Notebook: a minibinder for protein-glutamate methylesterase

The binder covers a mixed surface on protein-glutamate methylesterase from Bacteroidota: one strand with the acidic loop after it, a greasy loop rich in proline, a basic stretch near the start of the chain, and parts of nearby helices. The enzyme is best known for removing methyl groups from bacterial chemotaxis receptors. Every structure and binding effect here is computed, not measured, and may be wrong.

Target sequence: MKNSSKTDKSEKKSRIVVIGTSAGGVSALKKLIGQLPKAFPLPVMVVRHISPDATGNVLLDELNKLDTLKCQHAKSGNNLKPANLYLAPSDHHLLIGEDLKMLVTKGAHENRSRPAIDPLFRSAAVAYGSGVIGILLTGYLDDGTSGMHAIKTCGGICIVQDPNEAEYPDMPR

Starting binder sequence: EERRVEEVEEFDDGGYEIKIYEVEDDDDDDDDRFTLVIEQKYLETGEEDKLELRLRKEDGINYLRLN

Predicted starting complex, target first:
């Protein structure tokens, strides 16, 4: 069984992790990033729903304290580097261009949000094809569903946080 | 379990290898559960590490548990 299913081809394949989460999914995001090995080599891009009036600097500070990735706001025109996390700035969409560089833009709101998850996930599917690892955190997001379908259609790995893990155990007393 | 090297990418510090594969538990159990393993090896130092994600497939969707 196992020896007949392997087709070993030494083709270079670029990989990327794209993560979408609601404003309420920060705890899950920190758990995920905290589990990464040190110097995790894949670039990570994150869209988190956030008010246009907030900067997101607190989240970056918290993620950087986990000491697993170098975490920063995404900047247009920059390359994606291993062991780096790029957070969409507030009130901007984050995308990957076909030149494999980041694009930060004030395009129209999508799914009533900016940043929105679908633009990142769709652009990643186009740019990286089957090399995309897409992760949606929390079970309450409508945003990200269309983009995740694009990732799956292109052969990427599609992961959604288990809704039975949602962490609101209110201890009754 | 046979593995294959899926990716080698070089950067200023000499590059790394990534192997991504799935590991299933016992053959007599439900096929819905598996572990996605992402192994890393830095080529210059030889340092290795891995990420293991516990997944459950249901209706074509992979569900992740973060503990």
């Amino acid at each position: 069984m196992k020896n007949s299913s392997k087709t070993d081809k030494s083709e270079k394949k670029s990989r990327i992790v794209v993560i979408g989460t609601s404003a309420g999914g920060v705890s899950a995001l920190k758990k995920l990033i905290g589990q990464l090995p040190k110097a995790f080599p894949l670039p990570v891009m994150v869209v988190r729903h956030i008010s246009p009036d907030a900067t997101g600097n607190v989240l970056l500070d918290e993620l950087n304290k986990l000491d697993t990735l170098k975490c920063q706001h995404a900047k247009s025109g920059n390359n994606l580097k291993p062991a780096n996390l790029y957070l969409a700035p507030s009130d901007h969409h984050l995308l990957i261009g076909e030149d494999l560089k980041m694009l930060v833009t004030k395009g129209a709101h999508e799914n009533r949000s900016r940043p929105a998850i679908d633009p990142l996930f769709r652009s990643a599917a186009v740019a990286y094809g089957s090399g995309v690892i897409g992760i949606l955190l929390t079970g309450y997001l409508d945003d990200g569903t269309s983009g995740m379908h694009a990732i799956k259609t292109c052969g990427g790995i599609c992961i959604v946080q288990d809704p039975n893990e949602a962490e609101y155990p209110d201890m009754p007393r | 379990e046979e593995r294959r090297v899926e990716e080698v990418e070089e950067f200023d510090d000499g590059g790394y290898e990534i192997k991504i594969y799935e590991v299933e538990d016992d053959d007599d159990d439900d096929d819905d559960r598996f572990t996605l393993v992402i192994e890393q090896k830095y080529l210059e130092t030889g340092e290795e590490d891995k990420l293991e994600l516990r997944l459950r497939k249901e209706d074509g969707i992979n569900y992740l548990r973060l503990n």

On the target, the strand runs from Ile157 to Gln161 and leads into Asp162, Pro163 and Glu165. The greasy loop spans Leu36 to Leu42, and Lys13 and Arg15 supply positive charge. The starting binder lays its last strand, around Asn62 and Leu64, along the target strand through backbone hydrogen bonds. Its middle strands cover the greasy loop, and Leu66 reaches the helix residues Ala28, Lys31 and Leu32.

The first design is Arg4Lys/Tyr16Phe/Arg56Leu/Asn62Tyr. Binder Arg4 has no steady contact, Tyr16 packs against target Pro41 and Pro82, Arg56 forms a salt bridge with Asp162, and the Asn62 side chain hydrogen-bonds to the backbone of Cys158. The combination is predicted to leave the hold of the binder on the target much looser than in the start. Leu56 touches nothing steadily, Phe16 keeps only Pro41, and Tyr62 packs on Ile157 and Ile159 without the side-chain hydrogen bond. Leucine has no charge to offer Asp162, a likely part of the cost, though the four changes cannot be separated.

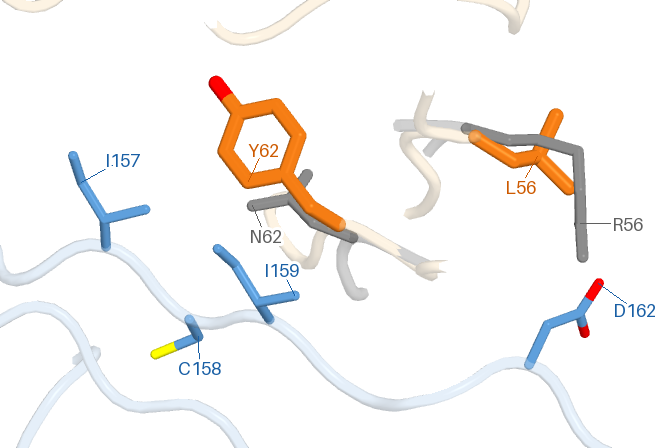
Asn62Tyr and Arg56Leu near target Ile157, Cys158, Ile159 and Asp162, with old side chains gray, new ones orange and target residues blue. Here and below, any dashes link polar atoms that lie close in one sampled model; the text goes by what most predictions agree on, which may be fewer bonds.

The next design, also built on the start, is Glu2His/Glu7Ala/Ile20Phe/Asp49Tyr. Glu2 is free of the target, Glu7 lies against Lys13 and Arg15, Ile20 packs on Arg15, and Asp49 packs on Pro37. The set is likely a large setback. Ala7 loses both basic neighbours, while Phe20 keeps Arg15 and adds Ile133, and Tyr49 keeps Pro37. Gln40 also lets go of Pro37 and the Lys38 backbone. Losing a negative charge beside two positive ones may contribute.

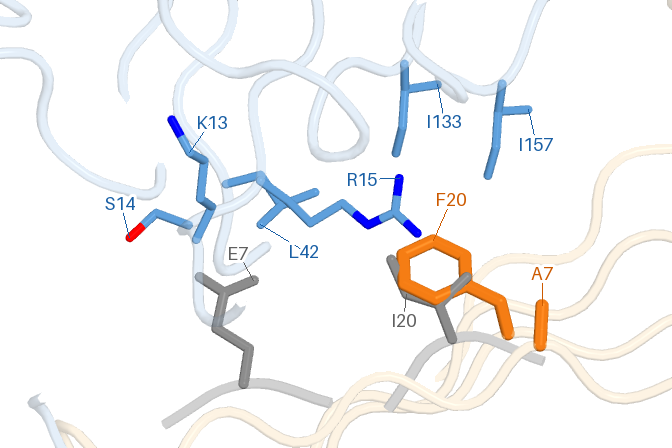
Ile20Phe and Glu7Ala near target Lys13, Arg15, Ile133 and Ile157.

Glu2Gln/Leu64Lys comes next. Glu2 makes no steady contact; Leu64 packs on Ile159 and shares backbone hydrogen bonds with Val160 and Asp162. The Glu2Gln/Leu64Lys form of the binder is predicted to grip the target far less tightly. The model finds no placement it can trust, so no new contacts can be read. Since Glu2 was idle, the lysine is the likelier culprit: a charged side chain suits greasy Ile159 poorly.

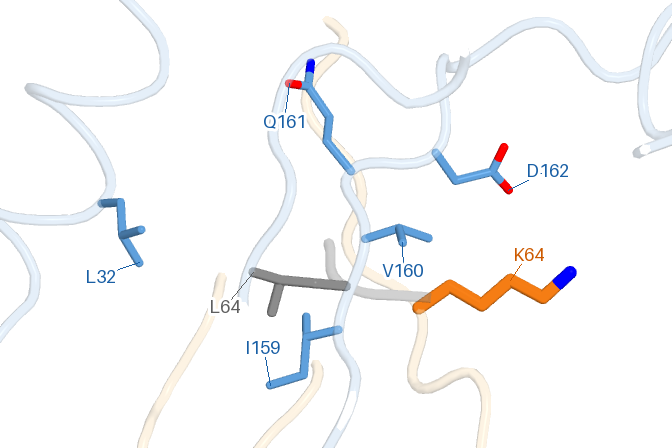
Leu64Lys near target Ile159, Val160 and Asp162.

Arg4Met/Arg65Ala pairs the idle Arg4 with Arg65, which holds Asp162 through a salt bridge. These changes are expected to leave the hold looser than in the best design so far, still the start. Met4 remains idle, Ala65 only grazes Glu165, and Leu66 loses its packing on Lys31. Alanine is probably too small to replace the contact with Asp162.

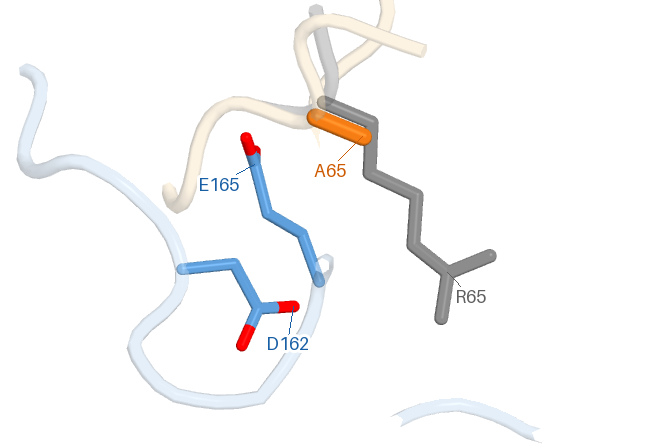
Arg65Ala near target Asp162 and Glu165.

Phe11Ala/Lys50Ile changes Phe11, which packs on Pro82, and Lys50, which merely brushes Pro37. The pair is likely a large setback. Ala11 has no steady contact and Ile50 still only brushes Pro37. Nearby, Tyr16 loses Pro41, and Gln40 loses both Pro37 and the Lys38 backbone. Alanine is likely too small to fill in for the aromatic ring, though Lys50Ile is not ruled out.

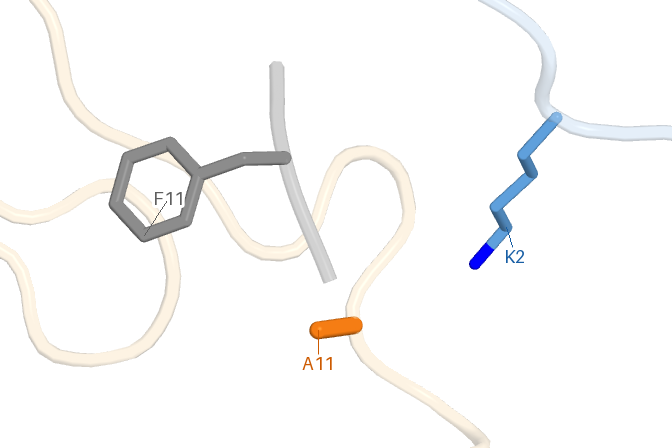
Phe11Ala near target Lys2, with the old binder laid onto the new pose.

Glu2Met/Leu64Tyr returns to Leu64, with its packing on Ile159 and its backbone bonds, and to the idle Glu2. The Glu2Met/Leu64Tyr form is predicted to grip the target far less tightly. Again the model settles on no reliable pose, leaving no contacts to compare. Tyrosine is bulkier and more polar than leucine, which may be why it fails to fit beside Ile159.

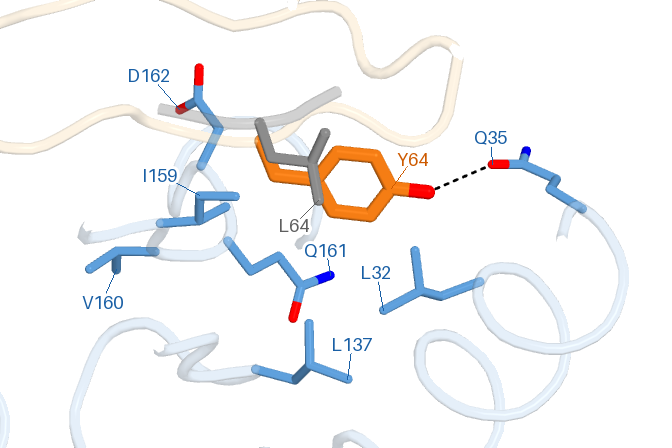
Leu64Tyr near target Leu32, Ile159, Val160 and Asp162.

Glu7Pro/Tyr63Ile/Leu64Phe/Arg65Lys changes Glu7, which packs on Lys13 and Arg15, and three neighbours on the last strand. Tyr63 packs on Val160, Asp162 and Pro163, Leu64 on Ile159, and Arg65 pairs with Asp162. Together they are expected to leave the hold much looser than in the start. No trustworthy placement emerges. Lysine keeps the charge of Arg65, so charge loss there is not the explanation; the bulk of Phe64 could be, but the set does not isolate it.

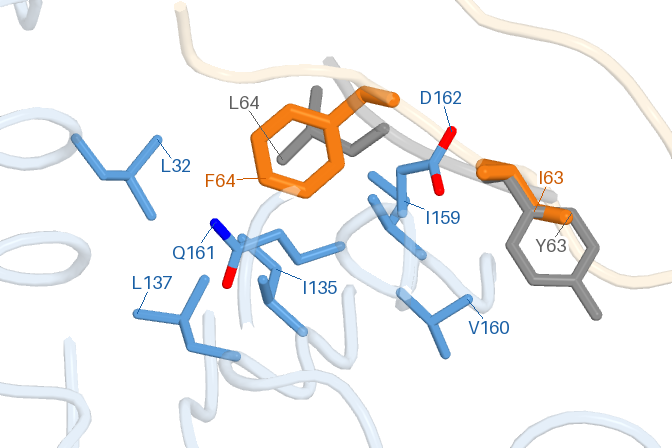
Leu64Phe and Tyr63Ile near target Ile159, Val160, Asp162 and other neighbours.

Asp49Phe/Arg56Tyr/Asn62Trp/Leu64Val alters the packing on Pro37, the salt bridge with Asp162, the side-chain hydrogen bond to the Cys158 backbone, and the packing on Ile159, in that order. It is likely a large setback. The binder has no dependable pose, so the contacts cannot say which change matters most. Tryptophan at 62 is much larger than asparagine, and crowding is one possible reason.

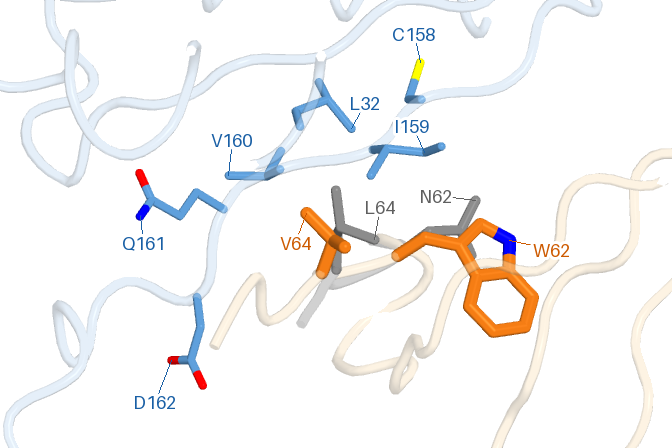
Leu64Val and Asn62Trp near target Cys158, Ile159, Val160 and Asp162.

Glu2Arg/Glu6Pro/Leu51Val/Arg65Asn includes two residues without steady contacts, Glu2 and Glu6. Leu51 packs on Gln35, Leu36 and Pro37, and Arg65 pairs with Asp162. This form of the binder is predicted to grip the target less tightly. Arg2 and Pro6 stay idle. Val51 touches Pro37 and Phe40 but drops Gln35 and Leu36, while Asn65 moves its contact to Glu165 with a hydrogen bond. Gln40 loses Pro37 and the Lys38 backbone. The smaller valine probably covers less of the greasy loop.

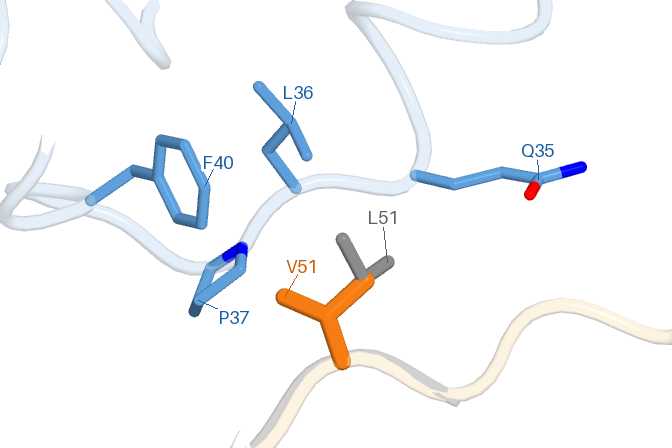
Leu51Val near target Gln35, Leu36, Pro37 and Phe40.

Lys50Ala/Arg65Phe takes Lys50, which grazes Pro37, and Arg65, with its salt bridge to Asp162. The two changes are predicted to leave the hold tighter than in the start. Ala50 still grazes Pro37, and Phe65 packs on Asp162 in place of the charge pairing. The broad aromatic ring may help, but these contacts do not fully explain a gain that comes with a lost salt bridge. Ala50 and Phe65 are both carried forward in the new best design so far.

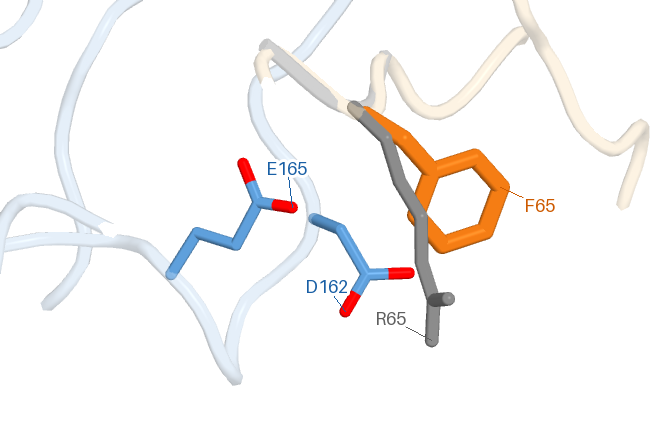
Arg65Phe near target Asp162 and Glu165.

On that background comes Ile20Met/Tyr42Ala/Leu55Phe/Asn62Gln. Ile20 packs on Arg15 and Ile157, Tyr42 on Ala39 and Pro41 with a side-chain hydrogen bond to the Ala39 backbone, Leu55 skims Ile159, and Asn62 holds the Cys158 backbone. The set is likely a large setback. The pose is too uncertain to read. Alanine cannot supply tyrosine's ring or its hydrogen bond, a plausible share of the loss.

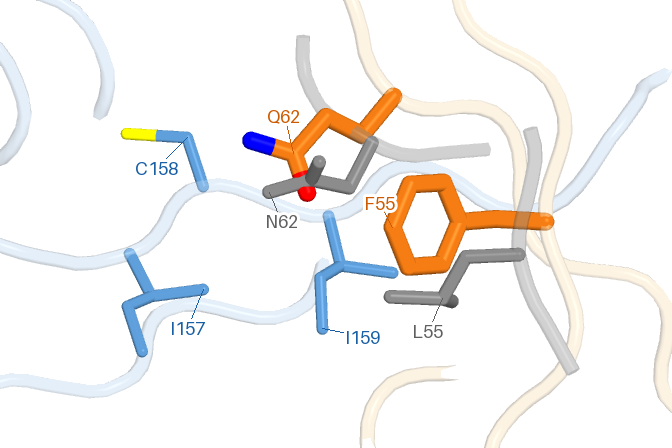
Asn62Gln and Leu55Phe near target Ile157, Cys158 and Ile159.

Asp12Gln/Gly14Tyr/Asn62Leu/Tyr63Arg changes Asp12, which skims target Lys12; the idle Gly14; Asn62, bound to the Cys158 backbone; and Tyr63, packed on Val160, Asp162 and Pro163. This form is predicted to grip the target far less tightly. Gln12 and Tyr14 change little. Leu62 keeps Ile159 and the backbone bonds to Val160 but loses Cys158, Arg63 touches its neighbours only lightly, and Arg56 loses its salt bridge. Leucine's side chain cannot hydrogen-bond, which likely accounts for the loss at Cys158.

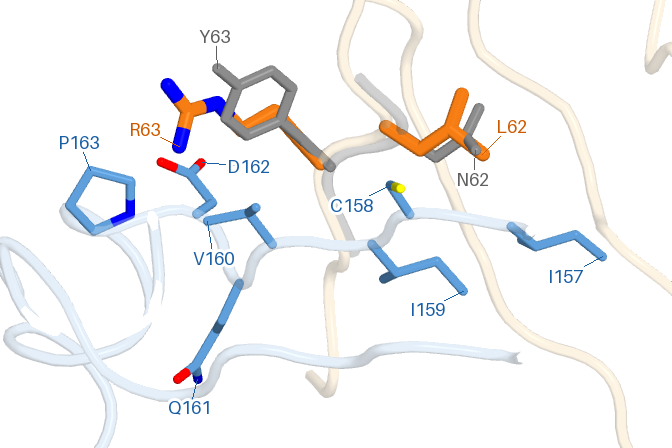
Asn62Leu and Tyr63Arg near target Cys158, Ile159, Val160, Asp162 and Pro163.

Phe11Pro/Tyr16Phe/Ile20Val/Tyr42Trp alters four residues in the first three strands. Phe11 now only skims Lys13, Tyr16 packs on Pro41, Leu42 and Pro82, Ile20 on Arg15 and Ile157, and Tyr42 on Ala39 and Pro41. The set is expected to leave the hold about as it was, and it is not carried forward. Pro11 is idle, Phe16 keeps Pro41, Val20 keeps Arg15, and Trp42 retains every contact of Tyr42. The new side chains are similar enough in character, mostly, that small losses may balance out.

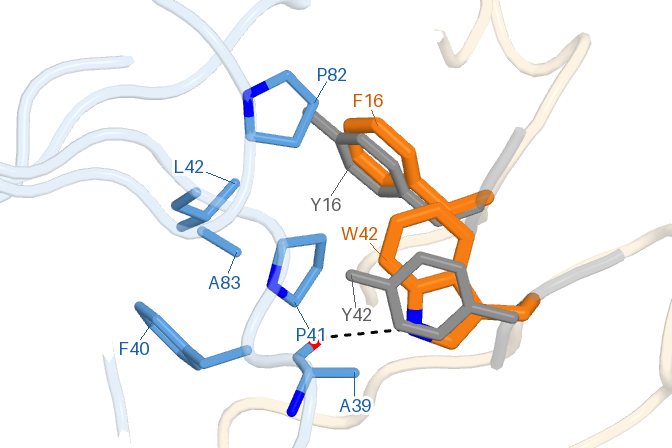
Tyr42Trp and Tyr16Phe near target Ala39, Pro41, Leu42 and Pro82.

Ile18Val/Arg56Lys/Asn62His/Leu64Tyr touches Ile18, packed on Pro41 and Leu42; Arg56, paired with Asp162; Asn62, bound to the Cys158 backbone; and Leu64, packed on Ile159. It is likely a large setback. No confident placement results. Tyrosine at 64 is the natural suspect, since its size and polarity also accompanied a failure beside an idle Glu2, but the others remain possible.

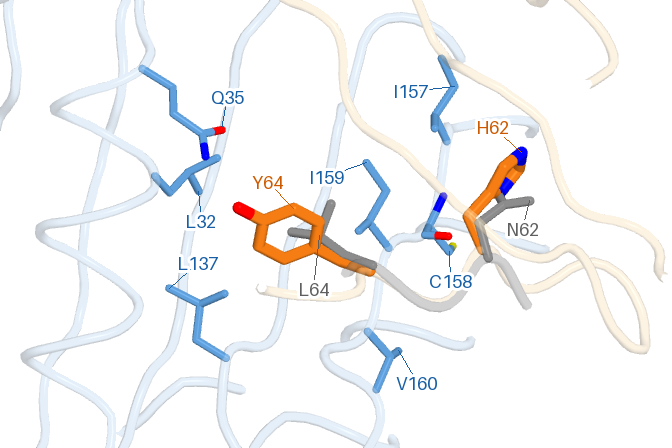
Leu64Tyr and Asn62His near target Ile157, Cys158, Ile159 and Val160.

Tyr16Lys/Leu51Ile/Tyr63His/Leu64Ile changes Tyr16, packed on Pro41, Leu42 and Pro82; Leu51, packed on Leu36, Pro37 and Phe40; Tyr63, packed on Val160, Asp162 and Pro163; and Leu64, packed on Ile159. This form is predicted to grip the target far less tightly. Lys16 only brushes Pro41, and Ile51 loses Pro37. His63 keeps its contacts and adds a hydrogen bond to Asp162, and Ile64 also holds its place. Putting a charge where an aromatic ring met prolines is the likeliest fault.

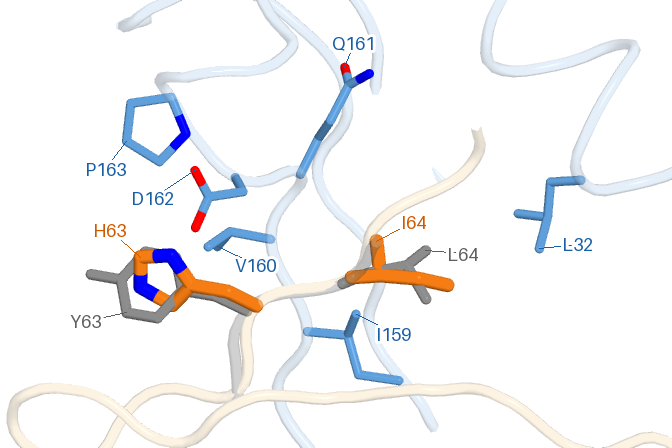
Leu64Ile and Tyr63His near target Ile159, Gln161, Asp162 and Pro163.

Glu9Asp/Asp13Ser/Ile18Val/Phe34His starts from Glu9 and Phe34, both idle, Asp13, which skims Lys12, and Ile18, packed on Pro41 and Leu42. These changes are predicted to leave the hold tighter than in the best design so far. Asp9 forms a salt bridge with Arg15, the Ser13 side chain hydrogen-bonds to the Pro41 backbone, Val18 keeps Pro41, and His34 stays idle. Tyr42 loses its contacts with Ala39. Opposite charges at Arg15 probably help, though the credit is shared. All four changes are carried forward, alongside Ala50 and Phe65.

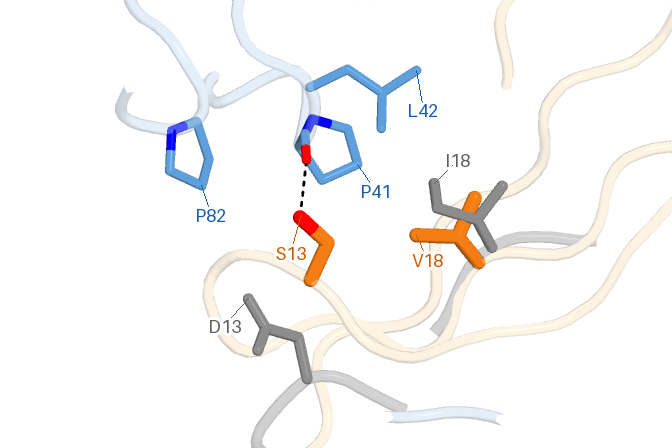
Asp13Ser and Ile18Val near target Pro41, Leu42 and Pro82, with the old binder laid onto the new pose.

Asp49Glu/Ala50Pro works at Asp49, packed on Pro37, and Ala50, which grazes it. The pair is likely a large setback. Glu49 still packs on Pro37, Pro50 has no steady contact, and Ser13 loses its packing on Pro41. Rigid proline often sits badly in a strand, which may be the reason.

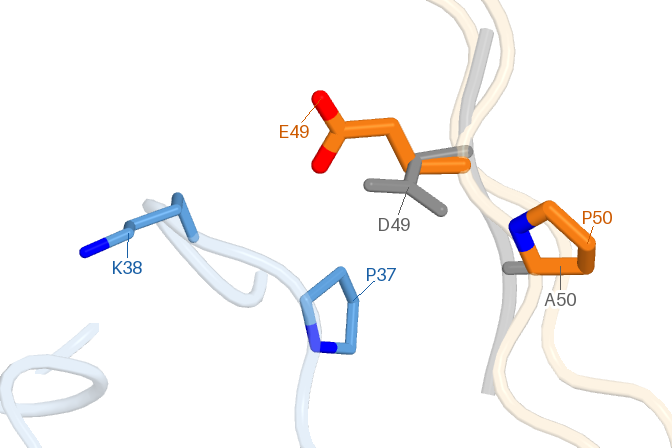
Asp49Glu and Ala50Pro near target Pro37 and Lys38.

Phe11His/Leu51Met/Phe65Tyr/Asn67Gln changes Phe11, packed on Arg15 and Leu42; Leu51, on Gln35, Leu36 and Phe40; Phe65, on Asp162; and Asn67, whose backbone hydrogen-bonds to Glu165. This form is predicted to grip the target far less tightly. His11 is idle, Met51 swaps Gln35 for Leu32, Tyr65 keeps Asp162 and adds a hydrogen bond, and Gln67 only skims Lys31 and Gln35. Asp9 loses Arg15 altogether. The loss of Phe11's greasy ring may matter, but nothing isolates it.

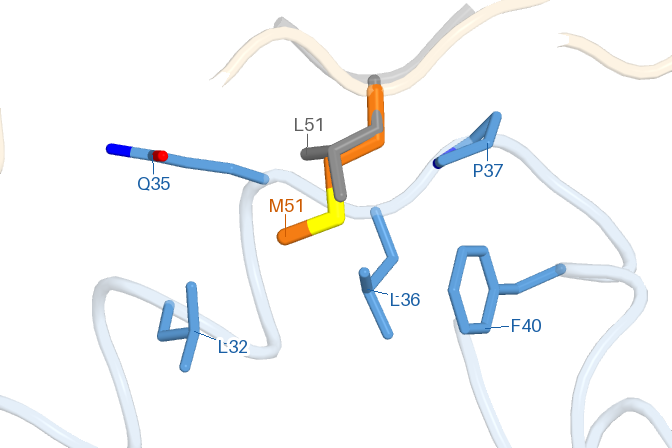
Leu51Met near target Leu32, Gln35, Leu36, Pro37 and Phe40.

The overall best is therefore the design carrying Glu9Asp, Asp13Ser, Ile18Val, Phe34His, Lys50Ala and Arg65Phe, predicted to bind far better than the start.

Final binder sequence: EERRVEEVDEFDSGGYEVKIYEVEDDDDDDDDRHTLVIEQKYLETGEEDALELRLRKEDGINYLFLN

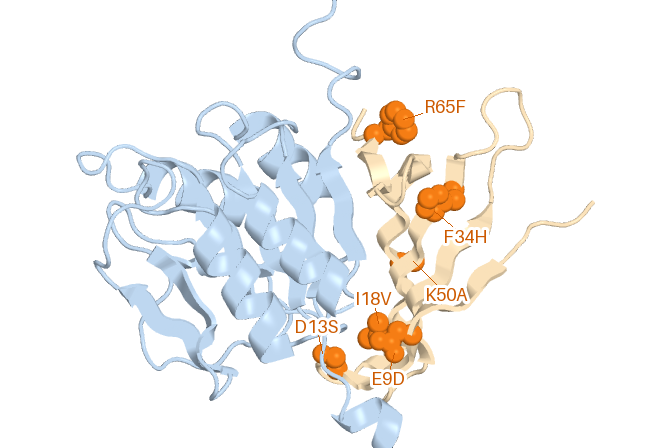
The whole final complex, target pale blue and binder pale orange, with side chains that differ from the start as orange spheres.

What does this target want from a binder? The predictions favor a last strand that pairs with Cys158, Val160 and Asp162. Leu64 is its most sensitive point: lysine or tyrosine there fails even beside an idle partner change, and no replacement tried is in a successful design. Asn62 is best kept for its bond to the Cys158 backbone, though every test of it came in company. At 65, phenylalanine against Asp162 is favored, while alanine appears too small.

Over the greasy loop, the predictions favor leucine at 51, an aromatic ring at 16 (phenylalanine is tolerated in one set) and a small greasy residue at 18, where valine appears in both a good and a bad combination. Ser13 adds a bond to Pro41. Near Arg15, an acid at 9 looks useful. Phe11 is less settled: alanine and histidine accompany losses, yet proline sits in a neutral set. What to avoid, with the doubt that grouped changes leave, is charge at 16 or 64, bulk at 64, and proline at 50.